# Minibinder designs against an acyl carrier protein

The target was an acyl carrier protein from Verrucomicrobiota, possibly a single domain of it.

Target sequence: MPDSRLPRLQRIFRDVLDEPSLQLAEDFSTAAHPEWDSVVMVQIVLAVEQEFGCELEMAQVAEIKSVADILRCLP

Starting binder sequence: SRIKAAARFLKDKLRYLRDNYFGEDDDDDEVVKAVKDGLDRAIDSLEDIIDNFGDDDEDDPEILRKVKKAFDFALKVMLDVARLVEARNQ

Predicted complex (target, then binder):
């Protein structure tokens, strides 16, 4: 079975960052990628909720620093 | 636009926090008053974006900088709320 979570996040990040060739990894972080700013963070969280049919809590969103953190929030 | 959609999404999250964790202003201490004021200011700044951000603004670096500052502030307030709620709930 293909892992459907990381490729789905990759599509979201590619779209939000307008980087169609982006290769997403779990260690992709806000510290290493200044293009992942506050506006992009909110756009990513919105897209994640729509894609995965979930609702992230405020404490979860406030602590997102990497793709691994997002994966930890997903059902 | 994506910026307006994101502003609306974040505003709705902040309004939920205000309405569900702080309620009425009956017994607020100074820390709670500051956080509620921050929530109100963040919501207002996001509403300004929703109402006023246009297609021509997507190319204006000064307007985009102000939008970023509004989002920075709103996310900071959201963190402040999370910390305050955790402190109260033990």
């Amino acid at each position: 079975m293909p892992d459907s979570r990381l490729p789905r996040l990759q599509r979201i990040f590619r779209d939000v960052l307008d980087e169609p060739s982006l290769q997403l990894a779990e260690d992709f972080s806000t510290a290493a990628h200044p293009e992942w700013d506050s506006v992009v963070m909110v756009q990513i969280v919105l897209a994640v909720e729509q894609e995965f049919g979930c609702e992230l809590e405020m404490a979860q969103v406030a602590e997102i620093k990497s793709v691994a953190d997002i994966l930890r929030c997903l059902p | 636009s994506r910026i307006k959609a994101a502003a609306r999404f974040l505003k709705d999250k902040l309004r939920y926090l205000r309405d569900n964790y702080f309620g009425e202003d009956d017994d607020d201490d100074e820390v709670v008053k500051a956080v509620k004021d921050g929530l109100d200011r963040a919501i207002d700044s996001l509403e300004d974006i929703i109402d006023n951000f246009g297609d021509d603004d997507e190319d204006d670096p000064e307007i985009l900088r102000k939008v970023k500052k509004a989002f920075d502030f709103a996310l900071k307030v959201m963190l402040d709320v999370a910390r305050l709620v955790e402190a109260r709930n033990q």

Nothing was measured experimentally; all structures and binding effects are computational predictions.

1. The first design put Ala6Asn, Phe9Met, Lys13Tyr and Ala82Val into the starting binder, and predicted binding worsened sharply. On binder helix 1, Ala6 had rested against target Val42, Phe9 had covered target Val45, Leu46 and Glu49, and Lys13 had formed a salt bridge to target Glu49 and a hydrogen bond to the target's Leu56 backbone. On helix 4, Ala82 had met target Met58 and Ala59. The variant could not be placed reliably, leaving the cause unresolved, and the start remained the running best.

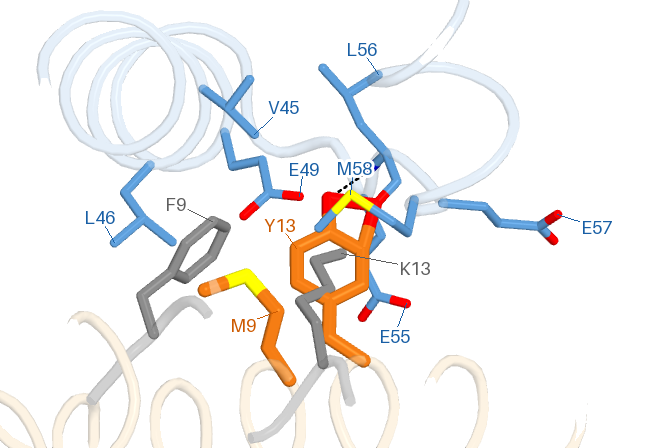
Lys13Tyr and Phe9Met near target Val45, Leu46, Glu49 and Leu56, with old side chains gray, new ones orange and target residues blue. These views use one predicted model apiece and draw its polar contacts as dashes; only those that persist from model to model count as bonds in the text.

2. Ala6Phe, Leu10Phe, Val81Leu and Ala82Ile had a strongly unfavorable effect on computed binding. Binder Ala6 and Leu10 had lain against target Val42, while binder Val81 and Ala82 had shared target Met58. No dependable complex emerged. Every replacement added hydrophobic bulk, so crowding was a plausible cause, though none could be blamed individually.

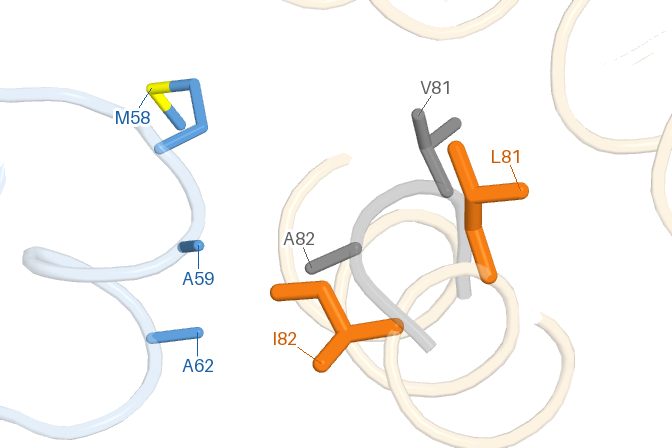
Ala82Ile and Val81Leu beside target Met58, Ala59 and Ala62.

3. For the Phe9Asn, Tyr21His, Leu79Tyr and Ala82Gly variant, binding was predicted to deteriorate greatly. Binder Asn9 reached target Leu46 and hydrogen-bonded to Glu49, but lacked the ring's contact with target Val45. Binder His21 and Gly82 lost their predecessors' hold on target Met58, while Tyr79 stayed against target Ala62. Elsewhere, binder Ala6 gained target Gln43 and binder Lys68 left target Asp37. The new hydrogen bond probably could not make up for the lost nonpolar contact.

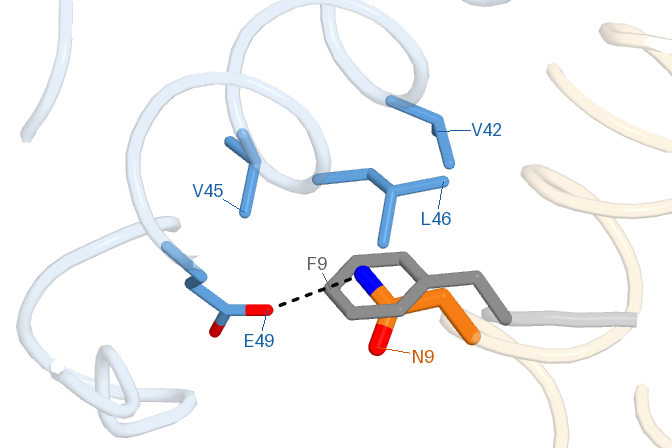
Phe9Asn with target Val42, Val45, Leu46 and Glu49.

4. With Lys4Arg, Ala5Arg, Lys68Arg and Leu79Lys in place, the binder was expected to bind better. On helix 1, position 4 still had no lasting partner and position 5 still only grazed target Leu46. On helix 4, Arg68 kept the contact with target loop residue Asp37, and Lys79 the one with target Ala62. These contacts did not explain the gain, although added positive charge may have suited the acidic target. This design became the running best, carrying all four replacements forward.

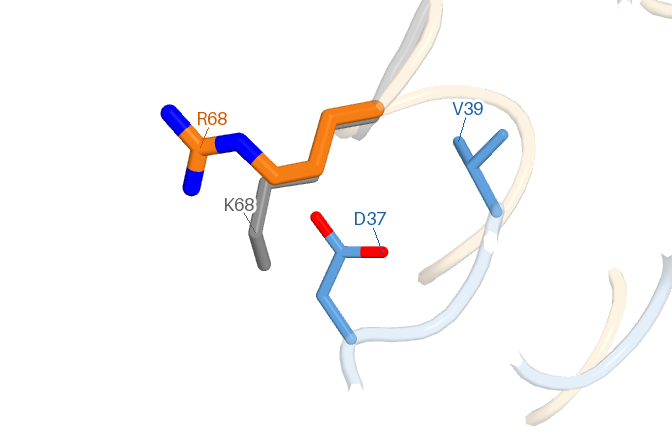
Lys68Arg beside target Asp37 and Val39.

5. In the predictions, Leu10Ile, Lys13Asn, Leu75Tyr and Lys79Arg appeared to compromise binding severely. Binder Leu75 had fitted against Ser38, Met41 and Val42 on a target helix, with binder Leu10 sharing Val42. The variant had no trustworthy bound arrangement. Tyrosine may have been too large for that patch, and a short, neutral asparagine could not reproduce the salt bridge from binder Lys13 to target Glu49.

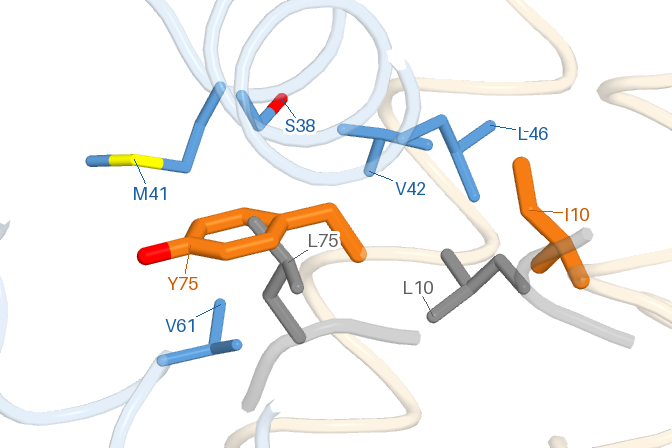
Leu75Tyr and Leu10Ile near target Ser38, Met41 and Val42.

6. The verdict on Arg2Thr and Lys79Arg was that predicted binding held about steady. Near the start of helix 1, binder Arg2 had engaged target Asp15 through a salt bridge and a hydrogen bond to its backbone. Thr2 instead hydrogen-bonded to target Gln43, which may have offset the loss. Binder Arg79 lay against target Ala62 as lysine had. Neither replacement was kept.

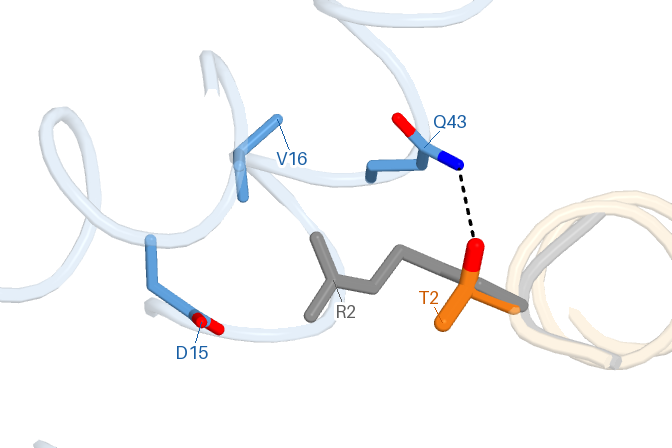
Arg2Thr with target Asp15, Val16 and Gln43.

7. The modelled effect of Arg2Val and Met78Trp was highly unfavorable for binding. Binder Val2 touched target Gln43, giving up the bonds to target Asp15 for a side chain unable to hydrogen-bond. On helix 4, Met78 had contacted target Met58, Val61 and Ala62; Trp78 lost Ala62, and binder Ala82 parted from target Ala59. The large ring may have wedged the helices apart, but its effect could not be separated from the valine's.

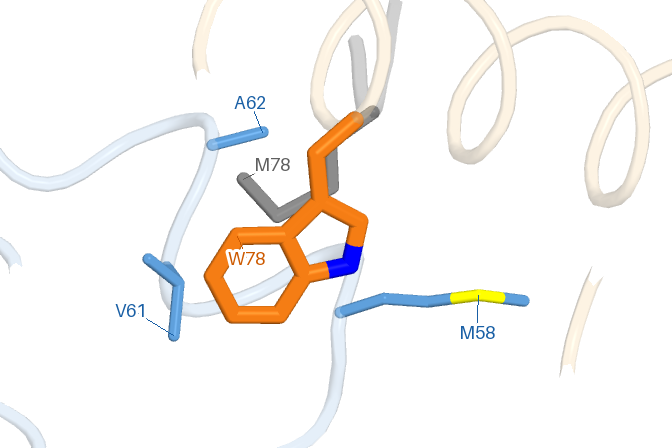
Met78Trp beside target Met58, Val61 and Ala62.

8. For the design with Lys13Arg, Asp19Lys, Asp59Ser and Lys79Leu, computed binding persisted roughly unchanged. Binder Arg13 kept the salt bridge to target Glu49 and added one to Glu55 in a target loop, but no longer lay against target Met58. Binder positions 19 and 59 had no consistent target contact before or after. Restored Leu79 still met target Ala62, suggesting that lysine was not essential there. The running best was retained.

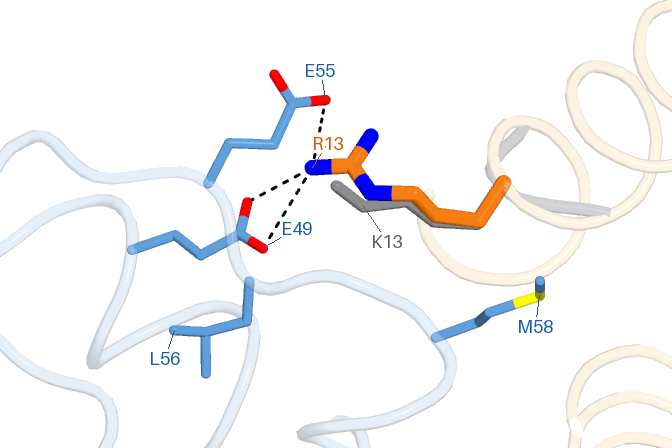
Lys13Arg with target Glu49, Glu55, Leu56 and Met58.

9. Carrying Arg2Asn, Phe9Leu, Leu10Phe and Met78Gln, the binder was predicted to bind much worse. Binder Leu9 reached only target Leu46, and binder Gln78 only target Met58. Asn2 exchanged the bonds to target Asp15 for a backbone hydrogen bond with target Gln43. Binder Phe10 stayed on target Val42, while binder Ala82 lost target Ala59. Thinner coverage of the target helices was a likely contributor, with leucine apparently too small to stand in for the ring at position 9.

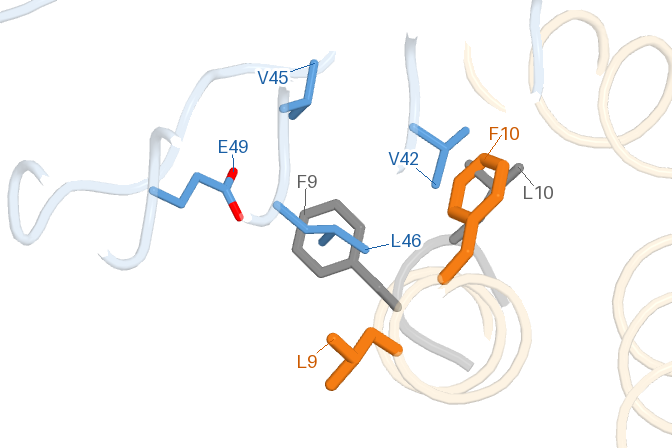
Phe9Leu and Leu10Phe near target Val42, Val45, Leu46 and Glu49.

10. Arg2Ala, Ala6Trp, Leu17Lys and Asp72Asn appeared to undermine modelled binding badly. Binder Ala6 had just brushed target Val42, Gln43 and Leu46, perhaps leaving too little room for tryptophan. Lys17 put a charge where leucine had met target Met58, Ala2 removed the partner of target Asp15, and Asn72 altered the group bonded to target Ser38. Without a reliable model of the complex, these explanations remained conjecture.

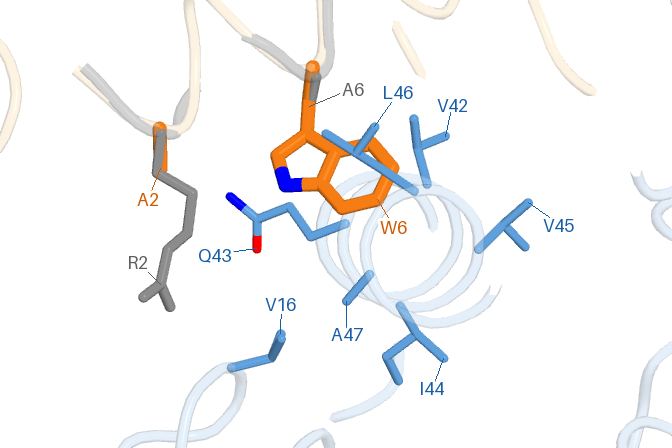
Ala6Trp and Arg2Ala laid onto the earlier design's pose, near target Val16, Val42, Gln43 and Leu46.

11. The verdict on Leu10Tyr, Asp72Ser, Leu75Tyr and Ala82Gly was a steep fall in predicted binding. Both binder leucines had contacted target Val42, and binder Asp72 had hydrogen-bonded to target Ser38. The variant's position on the target was uncertain. Larger, more polar tyrosines may have fitted poorly around the valine, while glycine removed the methyl group next to target Ala59 and could have loosened helix 4.

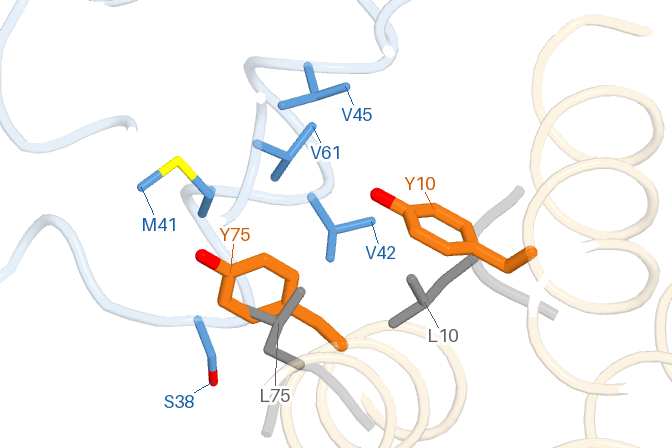
Leu75Tyr and Leu10Tyr with target Ser38, Met41, Val42 and Val45.

12. Ile50Val and Met78Ala had a favorable effect on computed binding. Binder position 50, on helix 2, made no regular target contact in either form. Ala78 kept target Met58 while giving up target Val61 and Ala62, yet binder Leu10 now reached Met58 as well, and binder Lys13 regained its hydrogen bond to the target's Leu56 backbone. The smaller side chain may have let helix 1 settle closer, although Val50 could also have contributed. Both replacements were carried forward in the new running best.

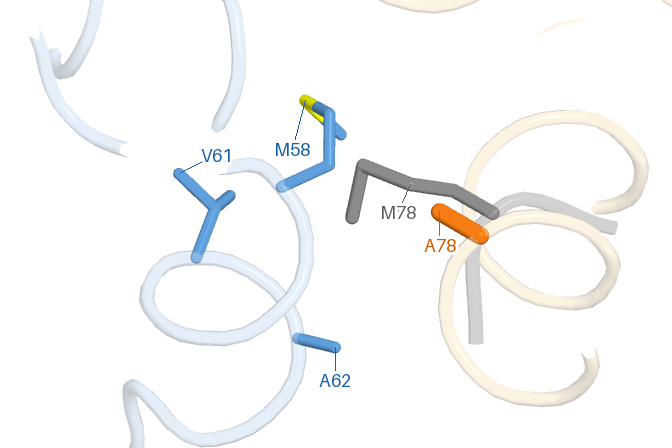
Met78Ala beside target Met58, Val61 and Ala62.

13. For the Arg2Ala, Phe9Tyr, Leu10Ile and Asp72Phe variant, binding was expected to deteriorate markedly. Binder Phe9 had by now spanned target Val42, Val45, Leu46 and Glu49, and binder Leu10 had linked target Val42 and Met58. No credible placement was found. An added hydroxyl and altered branching may have disturbed this nonpolar center, and neither Ala2 nor Phe72 could supply the former side-chain bonds to target Asp15 and Ser38.

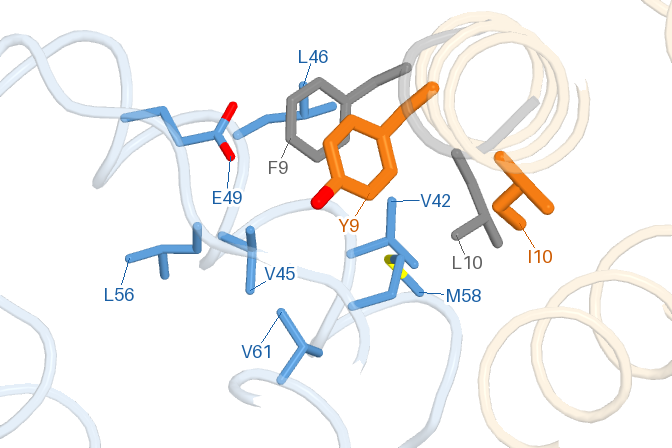
Phe9Tyr and Leu10Ile near target Val42, Val45, Leu46, Glu49 and Met58.

14. With Phe9Gly and Leu10Val in place, the binder was computed to bind far more weakly. Gly9 kept only a glancing contact with target Leu46, whereas Val10 still reached target Val42 and Met58. Binder Leu14 picked up target Met58, but binder Leu75 lost target Val42 and binder Arg2 lost its hydrogen bond to the target's Asp15 backbone. Exchanging a broad ring for helix-weakening glycine was the likelier cause, though it was not tested alone.

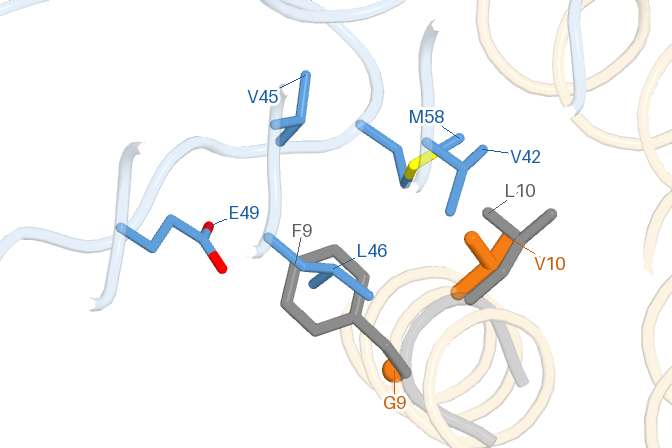
Phe9Gly and Leu10Val with target Val42, Val45, Leu46, Glu49 and Met58.

15. In the predictions, Leu10Phe, Lys13Arg, Arg18Lys and Tyr21Phe appeared to compromise binding. Binder Phe10 retained target Val42 and Met58, but binder Leu75 came away from Val42, possibly displaced by the ring. Arg13 added a salt bridge to target Glu55 while losing the hydrogen bond to the target's Leu56 backbone. Binder positions 18 and 21 had no persistent target partners in either design, and the running best stood.

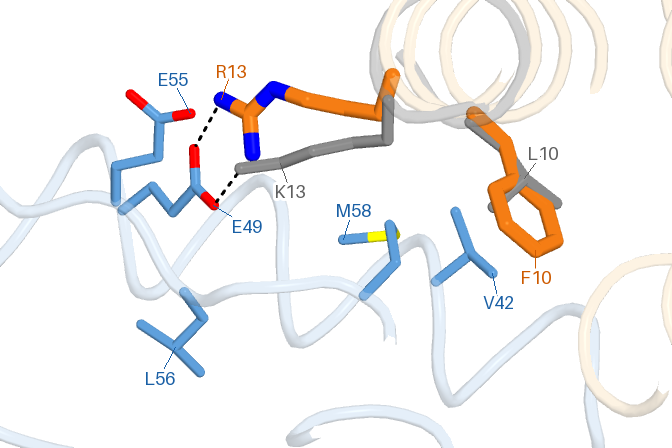
Lys13Arg and Leu10Phe near target Val42, Glu49, Glu55, Leu56 and Met58.

16. The verdict on Arg2Ile, Phe9Tyr, Lys13Leu and Arg68His was that modelled binding worsened drastically. In the running best, binder Arg2, Lys13 and Arg68 formed salt bridges with target Asp15, Glu49 and Asp37, respectively. The variant yielded no convincing complex. Stripping those positive charges together plausibly mattered, and the hydroxyl of binder Tyr9 may have added a penalty beside target Val45 and Leu46.

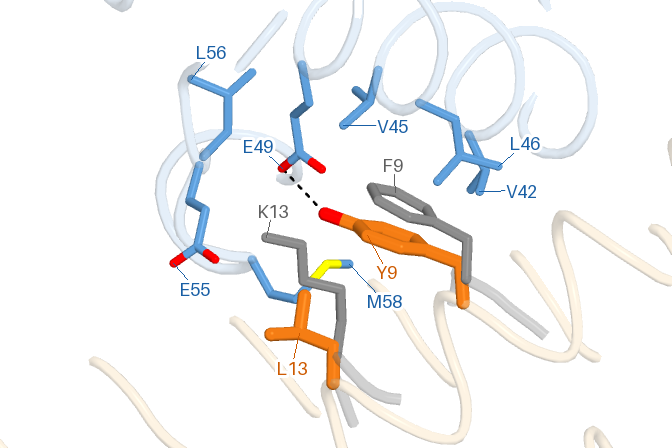
Phe9Tyr and Lys13Leu with target Val45, Leu46, Glu49, Leu56 and Met58.

17. The predicted effect of Arg2Thr, Ile3Met, Phe71Glu and Leu75Thr on binding was very unfavorable. On helix 4, Phe71 had covered target Ser38, Val39 and Val42, alongside Leu75 on target Ser38, Met41 and Val42. Binder Ile3 had only skimmed target Val39 and Gln43. New contacts could not be assigned with confidence. Since Thr2 had been tolerated in design 6, suspicion fell mainly on the charged and polar replacements over this largely hydrophobic patch.

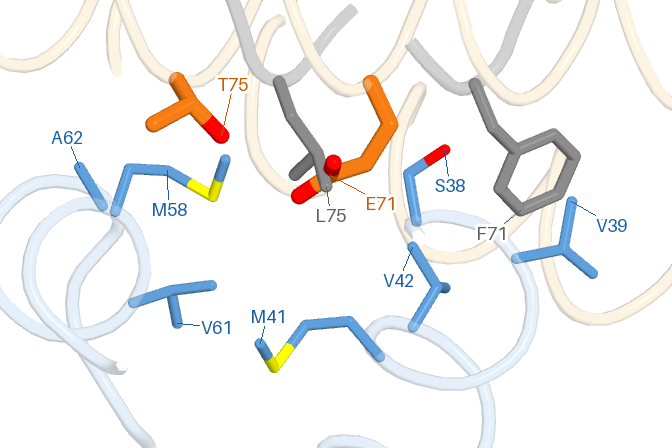
Leu75Thr and Phe71Glu beside target Ser38, Val39, Met41 and Val42.

18. For the Lys13Arg and Lys36Arg variant, computed binding deteriorated. Binder Arg13 preserved lysine's interactions with target Glu49, Leu56 and Met58 and added a salt bridge to target Glu55. Position 36, on binder helix 2, had no stable target contact either way. Binder Ala6 gained target Val42, while binder Leu10 lost target Met58. The contacts did not clearly explain the decline, but the extra salt bridge again came without a net benefit.

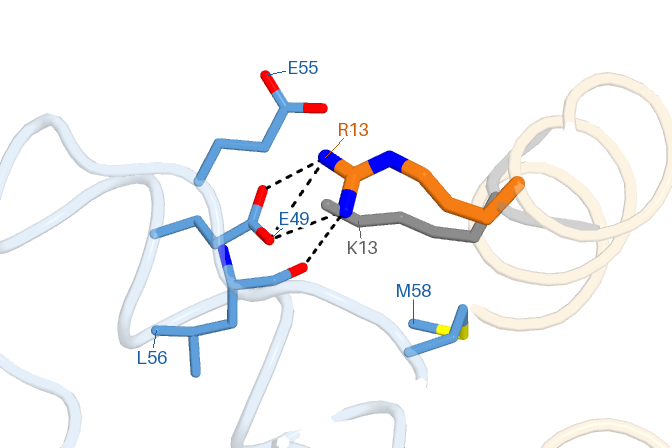
Lys13Arg near target Glu49, Glu55, Leu56 and Met58.

19. With Lys13Tyr and Phe71His in place, the binder was expected to bind far worse. Tyrosine could not replace the salt bridge from binder Lys13 to target Glu49, and histidine offered a smaller, more polar ring where binder Phe71 had covered target Ser38, Val39 and Val42. The bound arrangement was too uncertain to interpret, and either replacement could have been responsible.

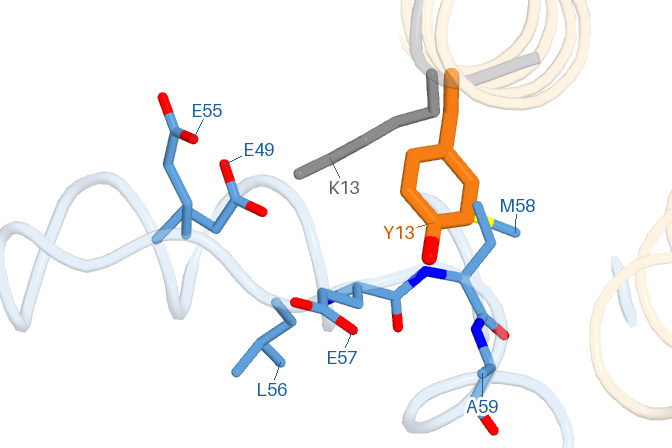
Lys13Tyr laid onto the earlier design's pose, near target Glu49, Glu55, Leu56 and Met58.

Design 12 was the best overall, with a confidently modelled interface and better predicted binding than the start. It carried Lys4Arg, Ala5Arg, Lys68Arg and Leu79Lys from design 4, together with Ile50Val and Met78Ala.

Final binder sequence: SRIRRAARFLKDKLRYLRDNYFGEDDDDDEVVKAVKDGLDRAIDSLEDIVDNFGDDDEDDPEILRKVRKAFDFALKVAKDVARLVEARNQ

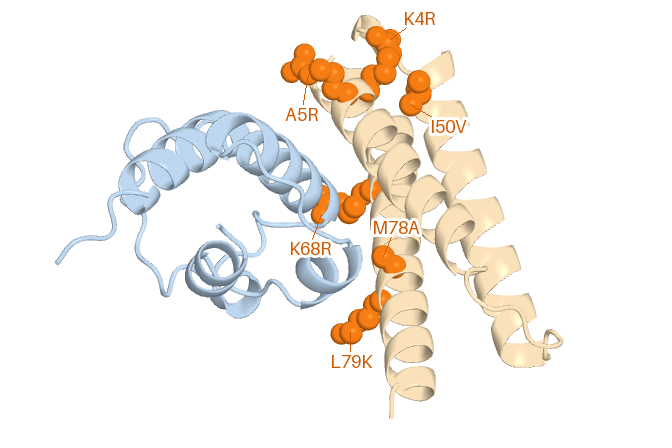
The whole final complex, with the target pale blue, the binder pale orange and side chains that differ from the start as orange spheres.

The predictions favored a binder whose helices 1 and 4 laid a closely fitted hydrophobic surface around target Val42 and Met58. Binder Phe9 covered target Val42, Val45, Leu46 and Glu49, binder Phe71 and Leu75 together covered target Ser38, Val39, Met41 and Val42, and binder Leu10 and Leu17 met target Met58. The preferred pattern was phenylalanine at binder positions 9 and 71, leucine at 10, 17 and 75, and a small alanine at 78 and 82, facing target Met58 and Ala59.

Around that center, the predictions favored positive side chains opposite the target's acids: binder Arg2 at target Asp15, Lys13 at target Glu49 and Arg68 at target Asp37. Binder Asp72 supplied a hydrogen bond to target Ser38. Lysine was the safer choice at binder position 13, while position 79 accepted leucine, lysine or arginine, and position 2 tolerated threonine in one design.

Predicted binding fell in designs that added bulk at binder positions 6, 10, 75 or 78, replaced Phe9, made the central side chains polar, or removed the charge at position 13. Because every design combined replacements, these preferences remained inferences about individual positions.